Student: A histidine sits in a loop of this site on the ribonuclease VapC from Actinomycetota. How does our antibody Fv meet it?

The target: MTTAAQTRPVLVDTNVASYMLVRSGEQRALWSEHLLGRVLVIAVQTRVELLALPLTNNWGERKANRLVETLEGLPVVPVDVEVQQRYVALSAWGRRTGHAIGQPAQVADRWIAATALAHDLELATQDGHFDGIPDLKRLPAV

The starting design: VH: EVKLEESGGGLVQPGGSMKLSCAASGFSFSSFLMDWVRQSPEKGLEWVAEIKFKSLNYATNYAESVKGRFTISRDDSRSVVYLQMNNLKPEDTGIYYCTGIRFAYWGQGTTLTVSS VL: DIVLTQSPASLAVSLGQRATISCRASESLEKDGENELNWFQQKAGQPPKFLIYAASQLFSGVPARFSGSGSGTDFSLIIHPVEEDDTAVYFCQQALTTPLTFGGGTKLEIK

In silico complex, binder last:
């Protein structure tokens, strides 16, 4: 018997997090249903990208404050030594194998993948750049 | 299990055209760049062309000896890479290999013979 | 273009002994602390098989009797102990810049 079931967290990428926290519509509904009952976490990279939205899109103060409050309730996986090591390894692997994740433009996704790999988290994403990365556990897309 | 299967080789006269195909399976095809490599007794192994993936707009690179005559392309929905070869010369004769995951895996090859 | 020169062109080695195959590059293959040099084995009638990447790293499933060493412009493939199944042509290949280039090959025979 468990008094509190330990649900392994799901790491959501920036797009999925945006659908659930910032945007509305069909994608939000689909991802909310898909992730029902799961504890959600984000990478530092995703937190920074979301926090930048009010500044880059000139949001009003009320909307910006609501986002900040929502993000304060969302656990963030830190960039520890293990995440850094996985990022470096992933960068080298992608260059050697010709995988898209190794491209210079994929820095953001590389940090997200490294976070998932370092902490053995399932990654919720619609992005094909994460396909074919060894040991990366992906939640099926919606 | 990664599998690569080339097809489309054969006998062609100088100046002719031929299109090679390579069917890929067992890996995340659309996330990796793909290459063609050819082999002949006279020149050994020769890299021919590469094609990248969607996020780089399928950018291509070619060996100088084939530039302007050969076109590499891919269809990610079918997991196939192609090599269109025009204005063929006798020196293009050889076994053409499709390679994946940056030469980690090779097909069995398909033979092109350019001869009158 | 980076030229890769292999030596010897052919080599005959007794069963159980050491085979050493050299590859020399016309310019350094080092980038970001790694050497961009691969080794391949090709048996008669078969496509090349990937053996070693980054000069010294064994590809998955390759027997430990294969090893690679070297840096910069000078590299070696070492097979020890040599087995009958190792009869093949061995190629080095640089992965640093396009056009990607291959060595001319070294034929290994078992005495």

Tutor: That is target H99, flanked by VH S31, F32 and F53. Numbering runs sequentially along each chain, and binder residues are marked VH or VL. All structures and outcomes here are computed predictions, untested by experiment.

Student: If the VH S31L and I101Y variant were built, would it bind better than the start?

Tutor: Probably not; it is predicted to fall far short. VH S31 hydrogen-bonds to the backbone of target G128 and D131, while VH I101 rests against target T97. Leucine has no hydroxyl and both changes add bulk, which may disrupt the fit, but the variant has no reliable placement.

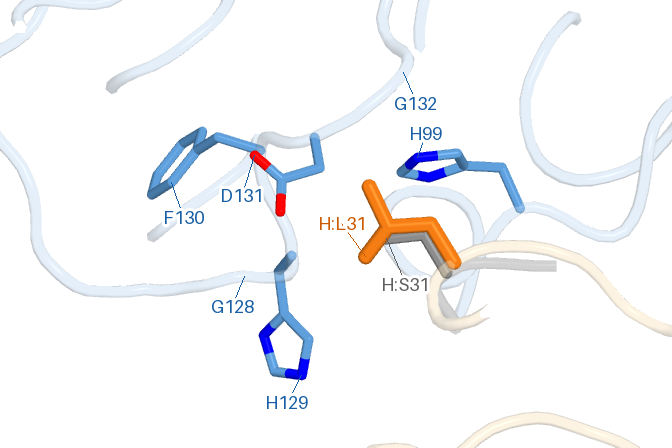
VH S31L overlaid on the earlier pose near target H99, G128 and D131, with the old side chain gray, the new orange and target residues blue. In every panel, a dashed line is a polar contact in that particular model; the description keeps to bonds found in a majority of the models.

Student: Do VH F32Q and S55I raise binding?

Tutor: They don't; predicted binding drops sharply. VH F32 nestles against target W93, T97 and H99, and VH S55 hydrogen-bonds to target H129. The new contacts are uncertain, but losing either the ring or the hydroxyl could hurt.

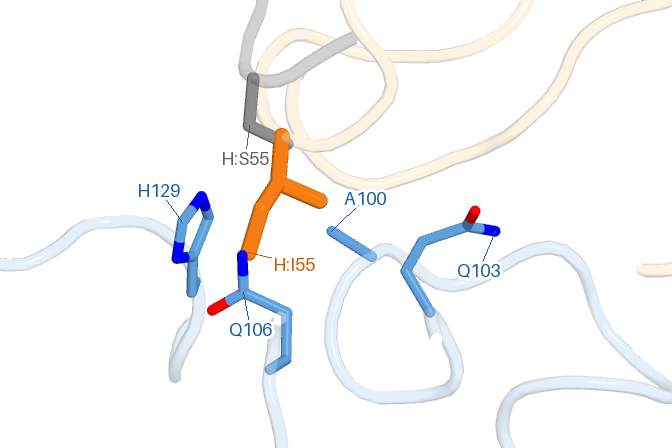
VH S55I overlaid on the earlier pose near target Q103 and H129.

Student: Is VH F32V with L33I an upgrade?

Tutor: No, it's a large predicted downgrade, with no dependable pose. Valine probably cannot fill the ring's place beside target W93. Two beta-branched residues might also strain the backbone hydrogen bond between VH position 33 and target G98.

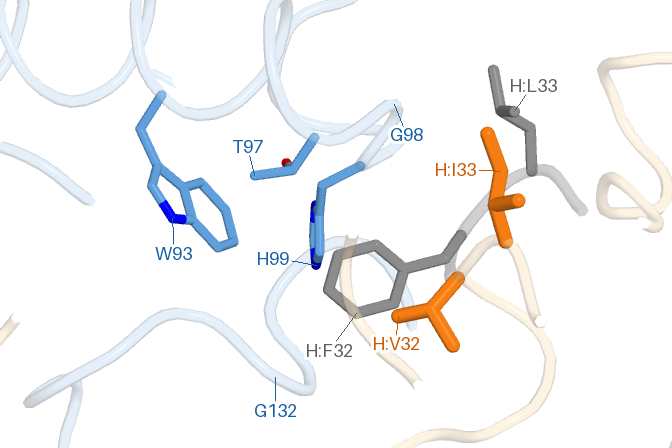
VH F32V and L33I near target W93, T97 and G98.

Student: What would you expect from VH S31G with VL Y53P?

Tutor: Expect much weaker binding. Glycine removes the serine hydroxyl near target G128 and D131. Proline replaces a ring lying against target R96 and may distort the framework. Where the variant would sit is unclear.

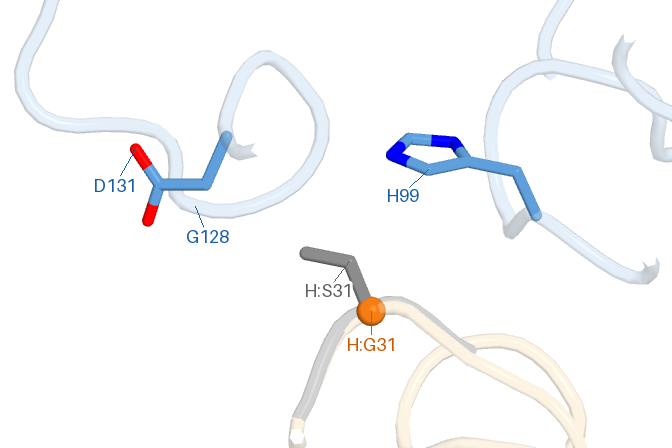
VH S31G overlaid on the earlier pose near target H99, G128 and D131.

Student: How do VH S28G and F32L affect the bound state?

Tutor: It is strongly destabilised in the prediction, leaving no trustworthy contacts. VH S28 originally touches target D131 and hydrogen-bonds to the G132 backbone. Leucine keeps VH position 32 hydrophobic but lacks a flat face for target W93 and H99. Either change could be responsible.

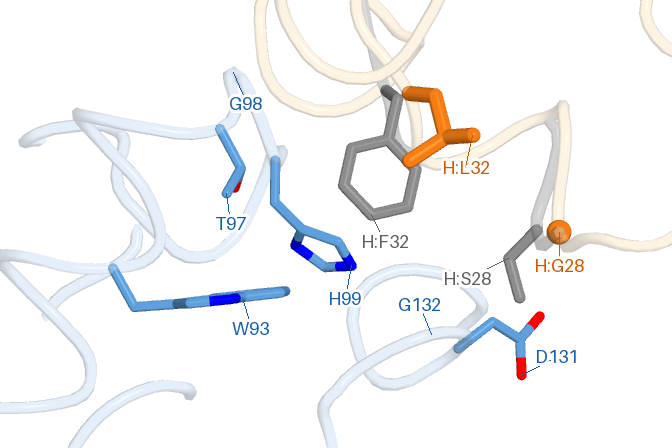
VH F32L and S28G overlaid on the earlier pose near target W93, H99 and D131.

Student: Would VH S31I with F32S beat the start?

Tutor: Probably not; expected binding is far weaker. The pair puts bulk where serine meets the target backbone and a small polar group where phenylalanine meets target W93. That plausibly mismatches both spots, though the new arrangement is unresolved.

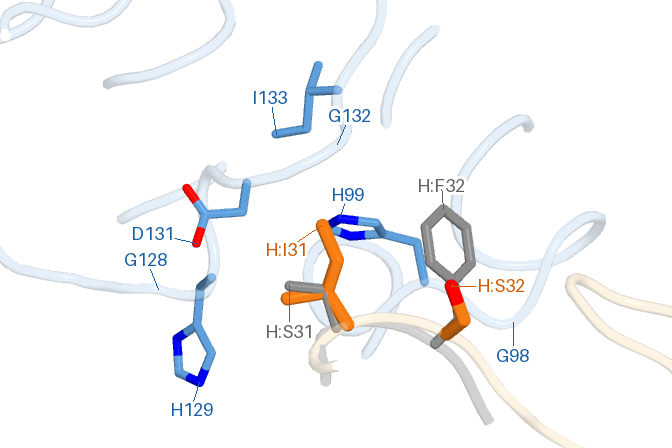
VH S31I and F32S overlaid on the earlier pose near target H99, G128 and D131.

Student: Say whether VH S28K with R102N raises binding.

Tutor: It doesn't; it greatly lowers modelled binding. Lysine might seem suited to target D131, but no credible pose supports a salt bridge. VH R102 lies along target R96 and T97, sharing a backbone hydrogen bond with the latter, and asparagine may be too short to preserve that packing.

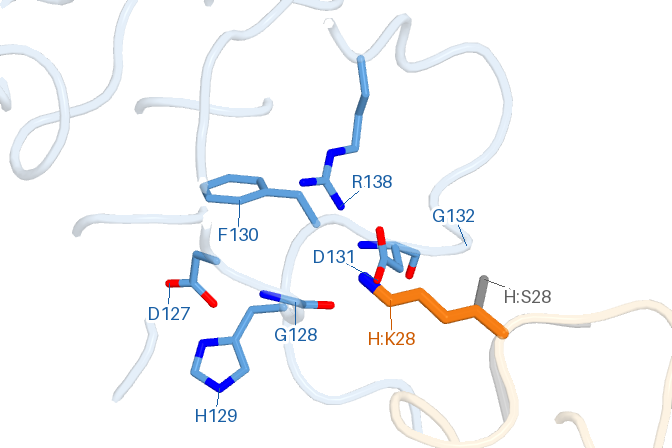
VH S28K overlaid on the earlier pose near target D131 and G132.

Student: Is VH S28A with VL K31Y an upgrade?

Tutor: Yes, a predicted upgrade, and this becomes the working design. VH A28 still touches target D131, though the hydrogen bond to G132 goes. VL Y31 leans on target R95, whereas the lysine has no steady contact, and VL D32 loses its salt bridge to that arginine. Replacing a positive charge with a ring near arginine may help, but neither change is assessed alone.

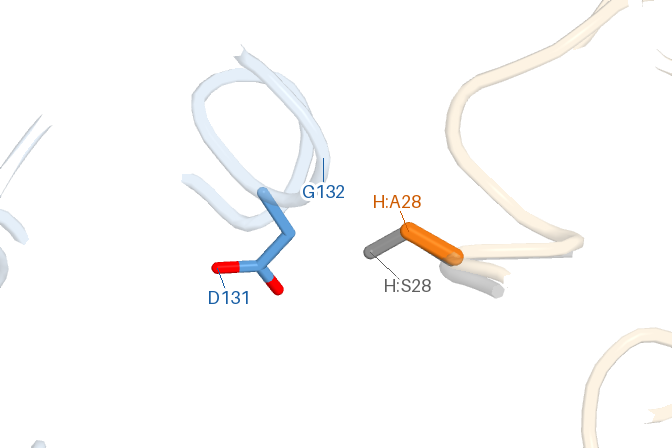
VH S28A near target D131 and G132.

Student: What should I expect from adding VH F53L and VL D32Q?

Tutor: Expect far weaker binding, with no clear pose. VH F53 covers target H99, A100 and Q103, which branched leucine may fit poorly. VL D32 has no steady contact by now, though an indirect effect remains possible.

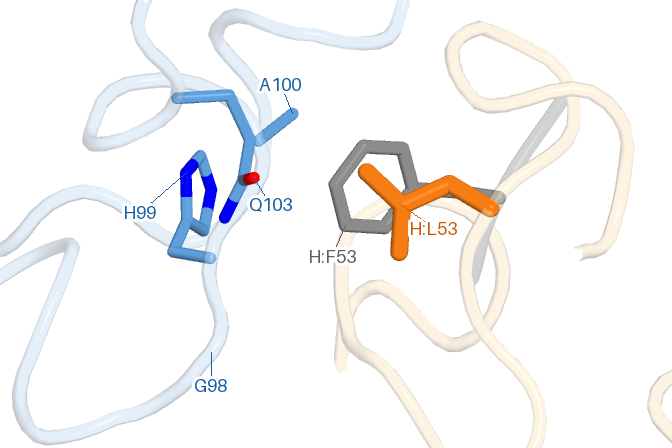
VH F53L near target H99, A100 and Q103.

Student: What do VH L33S and VL Y53W do to the bound state?

Tutor: They are predicted to destabilise it severely. Serine may give up leucine's packing against target G98, and tryptophan may be too large for tyrosine's place beside target R96. The geometry is too uncertain to tell.

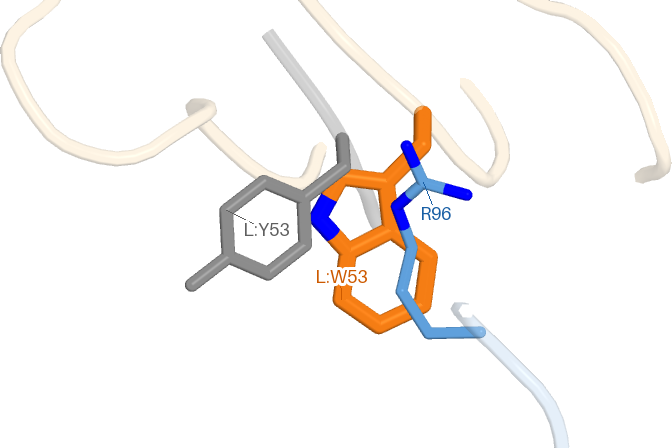
VL Y53W beside target R96.

Student: Would VH F53Q with VL Y53T outdo the working design?

Tutor: Probably not; it falls well behind in the prediction and cannot be placed confidently. One ring is removed from target H99, A100 and Q103, another from target R96. Smaller polar replacements presumably cover those surfaces less well.

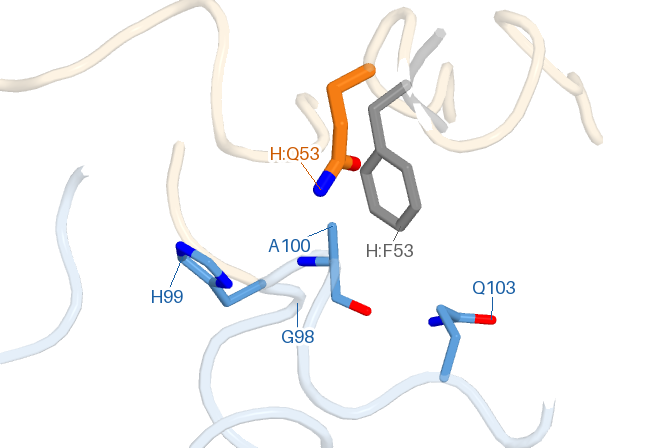
VH F53Q overlaid on the earlier pose near target H99, A100 and Q103.

Student: Do VH I101M and A104Q raise binding?

Tutor: They do in the model, and both join the working design. Beforehand, VH I101 rests on target T97 and VH A104 has no steady contact. The longer, flexible replacements only graze target R96 and T97, so the contacts don't explain the gain.

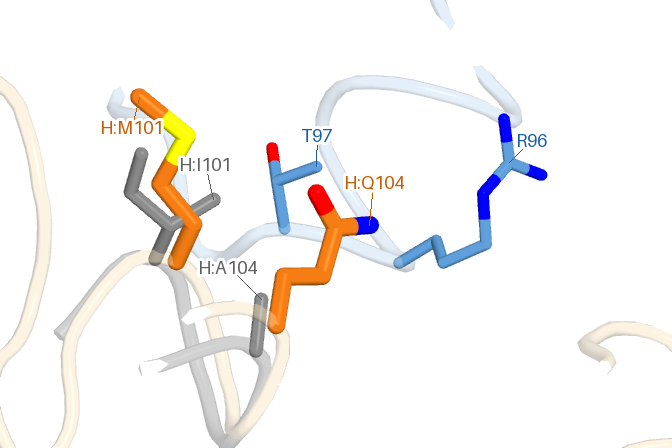
VH I101M and A104Q near target R96 and T97.

Student: Is VH F32H with F53H a step up?

Tutor: No, it's a big predicted step down. VH H32 gains hydrogen bonds to the backbone of target T97 and H99 but leaves W93. VH H53 keeps target A100 and Q103 without H99, and VH S31 loses its bond to target D131. The new polar contacts apparently fail to repay the losses.

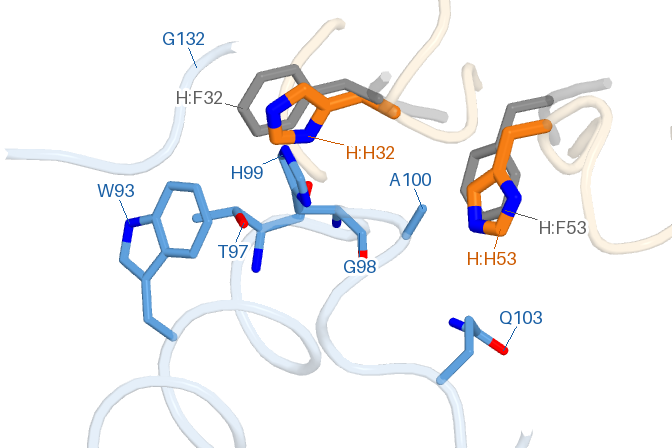
VH F32H and F53H near target W93, T97, H99 and Q103.

Student: What would you expect with VH A28I and F53Y?

Tutor: Expect much weaker binding. VH I28 touches target G132 as well as D131, and VH Y53 retains target H99, A100 and Q103. These contacts don't account for the drop; crowding by isoleucine or an awkward tyrosine hydroxyl is only a guess.

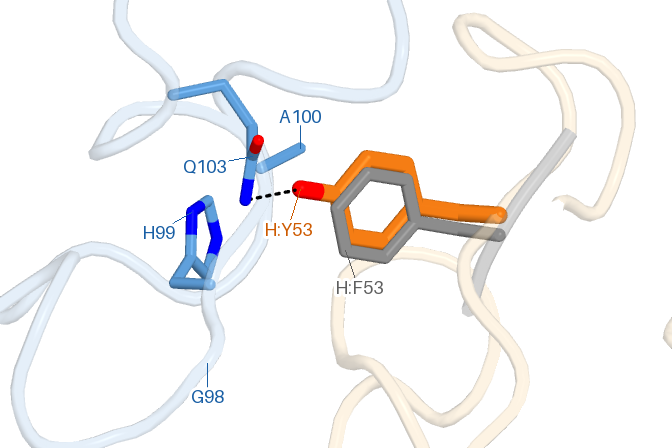
VH F53Y near target H99, A100 and Q103.

Student: How would you characterise the bound state with VH F53M and VL Y53F?

Tutor: Its predicted stability is about unaltered, so the working design stays. VH M53 keeps target A100 and Q103 while losing H99, and VL F53 still lies against target R96. This suggests that flexible methionine can stand in for the VH ring and that the VL hydroxyl is dispensable.

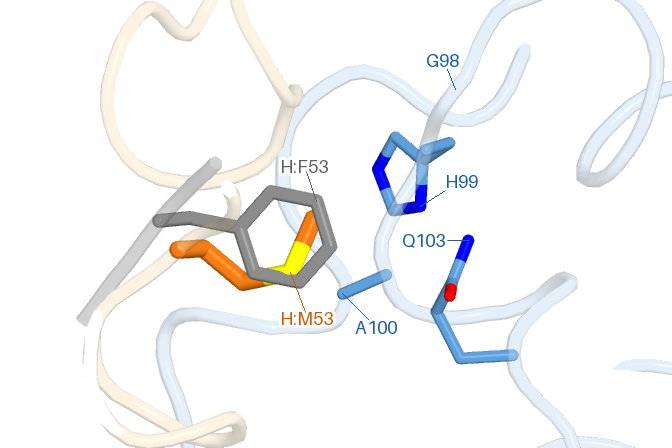
VH F53M near target H99, A100 and Q103.

Student: If built, would VH A28P with M101A beat the working design?

Tutor: Probably not; computed binding is far poorer. VH P28 adds target G132 to its D131 contact, while VH A101 brushes only target T97. VH S31 and R102 lose their hydrogen bonds to the backbone of target D131 and T97, respectively, suggesting that the binder's loops shift.

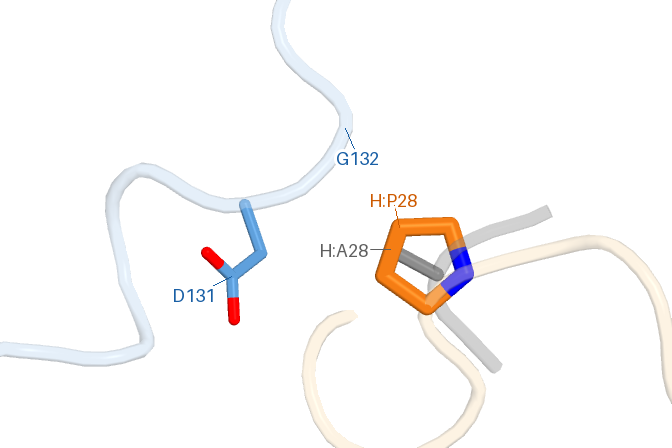
VH A28P near target D131 and G132.

Student: Say whether VH L56A with VL E36Y raises binding.

Tutor: It does in the prediction, and both are kept. Alanine barely reaches target Q103, which leucine lies against. VL E36 has a salt bridge to target R95 beforehand; tyrosine gives that up but keeps the packing. A ring may suit arginine's flat guanidinium group, though the contacts alone don't explain the gain or say which change earns it.

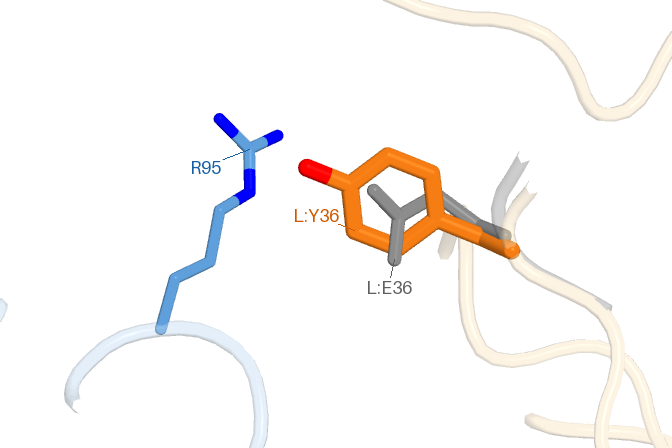
VL E36Y beside target R95.

Student: Which design comes out best overall?

Tutor: That one, carrying VH S28A, L56A, I101M and A104Q with VL K31Y and E36Y. It is predicted to bind far better than the start, with moderate confidence in its interface.

Its sequence: VH: EVKLEESGGGLVQPGGSMKLSCAASGFAFSSFLMDWVRQSPEKGLEWVAEIKFKSANYATNYAESVKGRFTISRDDSRSVVYLQMNNLKPEDTGIYYCTGMRFQYWGQGTTLTVSS VL: DIVLTQSPASLAVSLGQRATISCRASESLEYDGENYLNWFQQKAGQPPKFLIYAASQLFSGVPARFSGSGSGTDFSLIIHPVEEDDTAVYFCQQALTTPLTFGGGTKLEIK

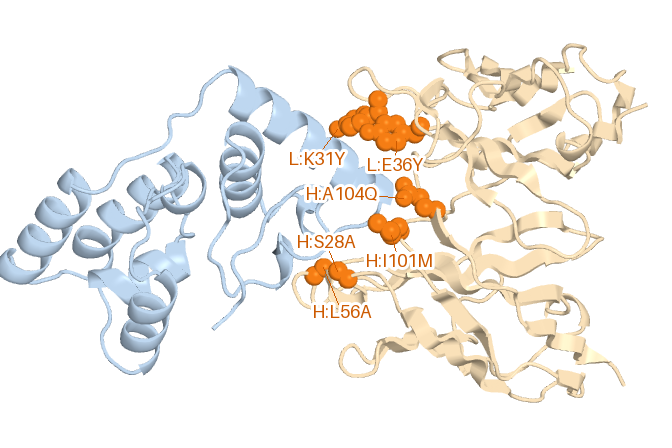
The final complex, with the target pale blue, the binder pale orange and side chains that differ from the start as orange spheres.

Student: So what does this target want from a binder?

Tutor: The predictions favor backbone pairing, with VH S31, L33 and R102 hydrogen-bonded to target A100, G98 and T97, respectively. They favor serine at VH 31 for the backbone of target G128 and D131, and phenylalanine at VH 32 against target W93, T97 and H99. VH 53 suits phenylalanine, or perhaps methionine, over target A100 and Q103.

Around that core, they favor alanine at VH 28 and 56, tyrosine at VL 36 against target R95, and tyrosine or phenylalanine at VL 53 against target R96, which also forms a salt bridge with VL E34. VL Y31, VH M101 and VH Q104 are retained without firm final contacts.

They discourage replacing VH S31 or F32, enlarging VH A28, and trading interface rings for small polar groups. Since every variant pairs its changes, each single-position preference remains an inference.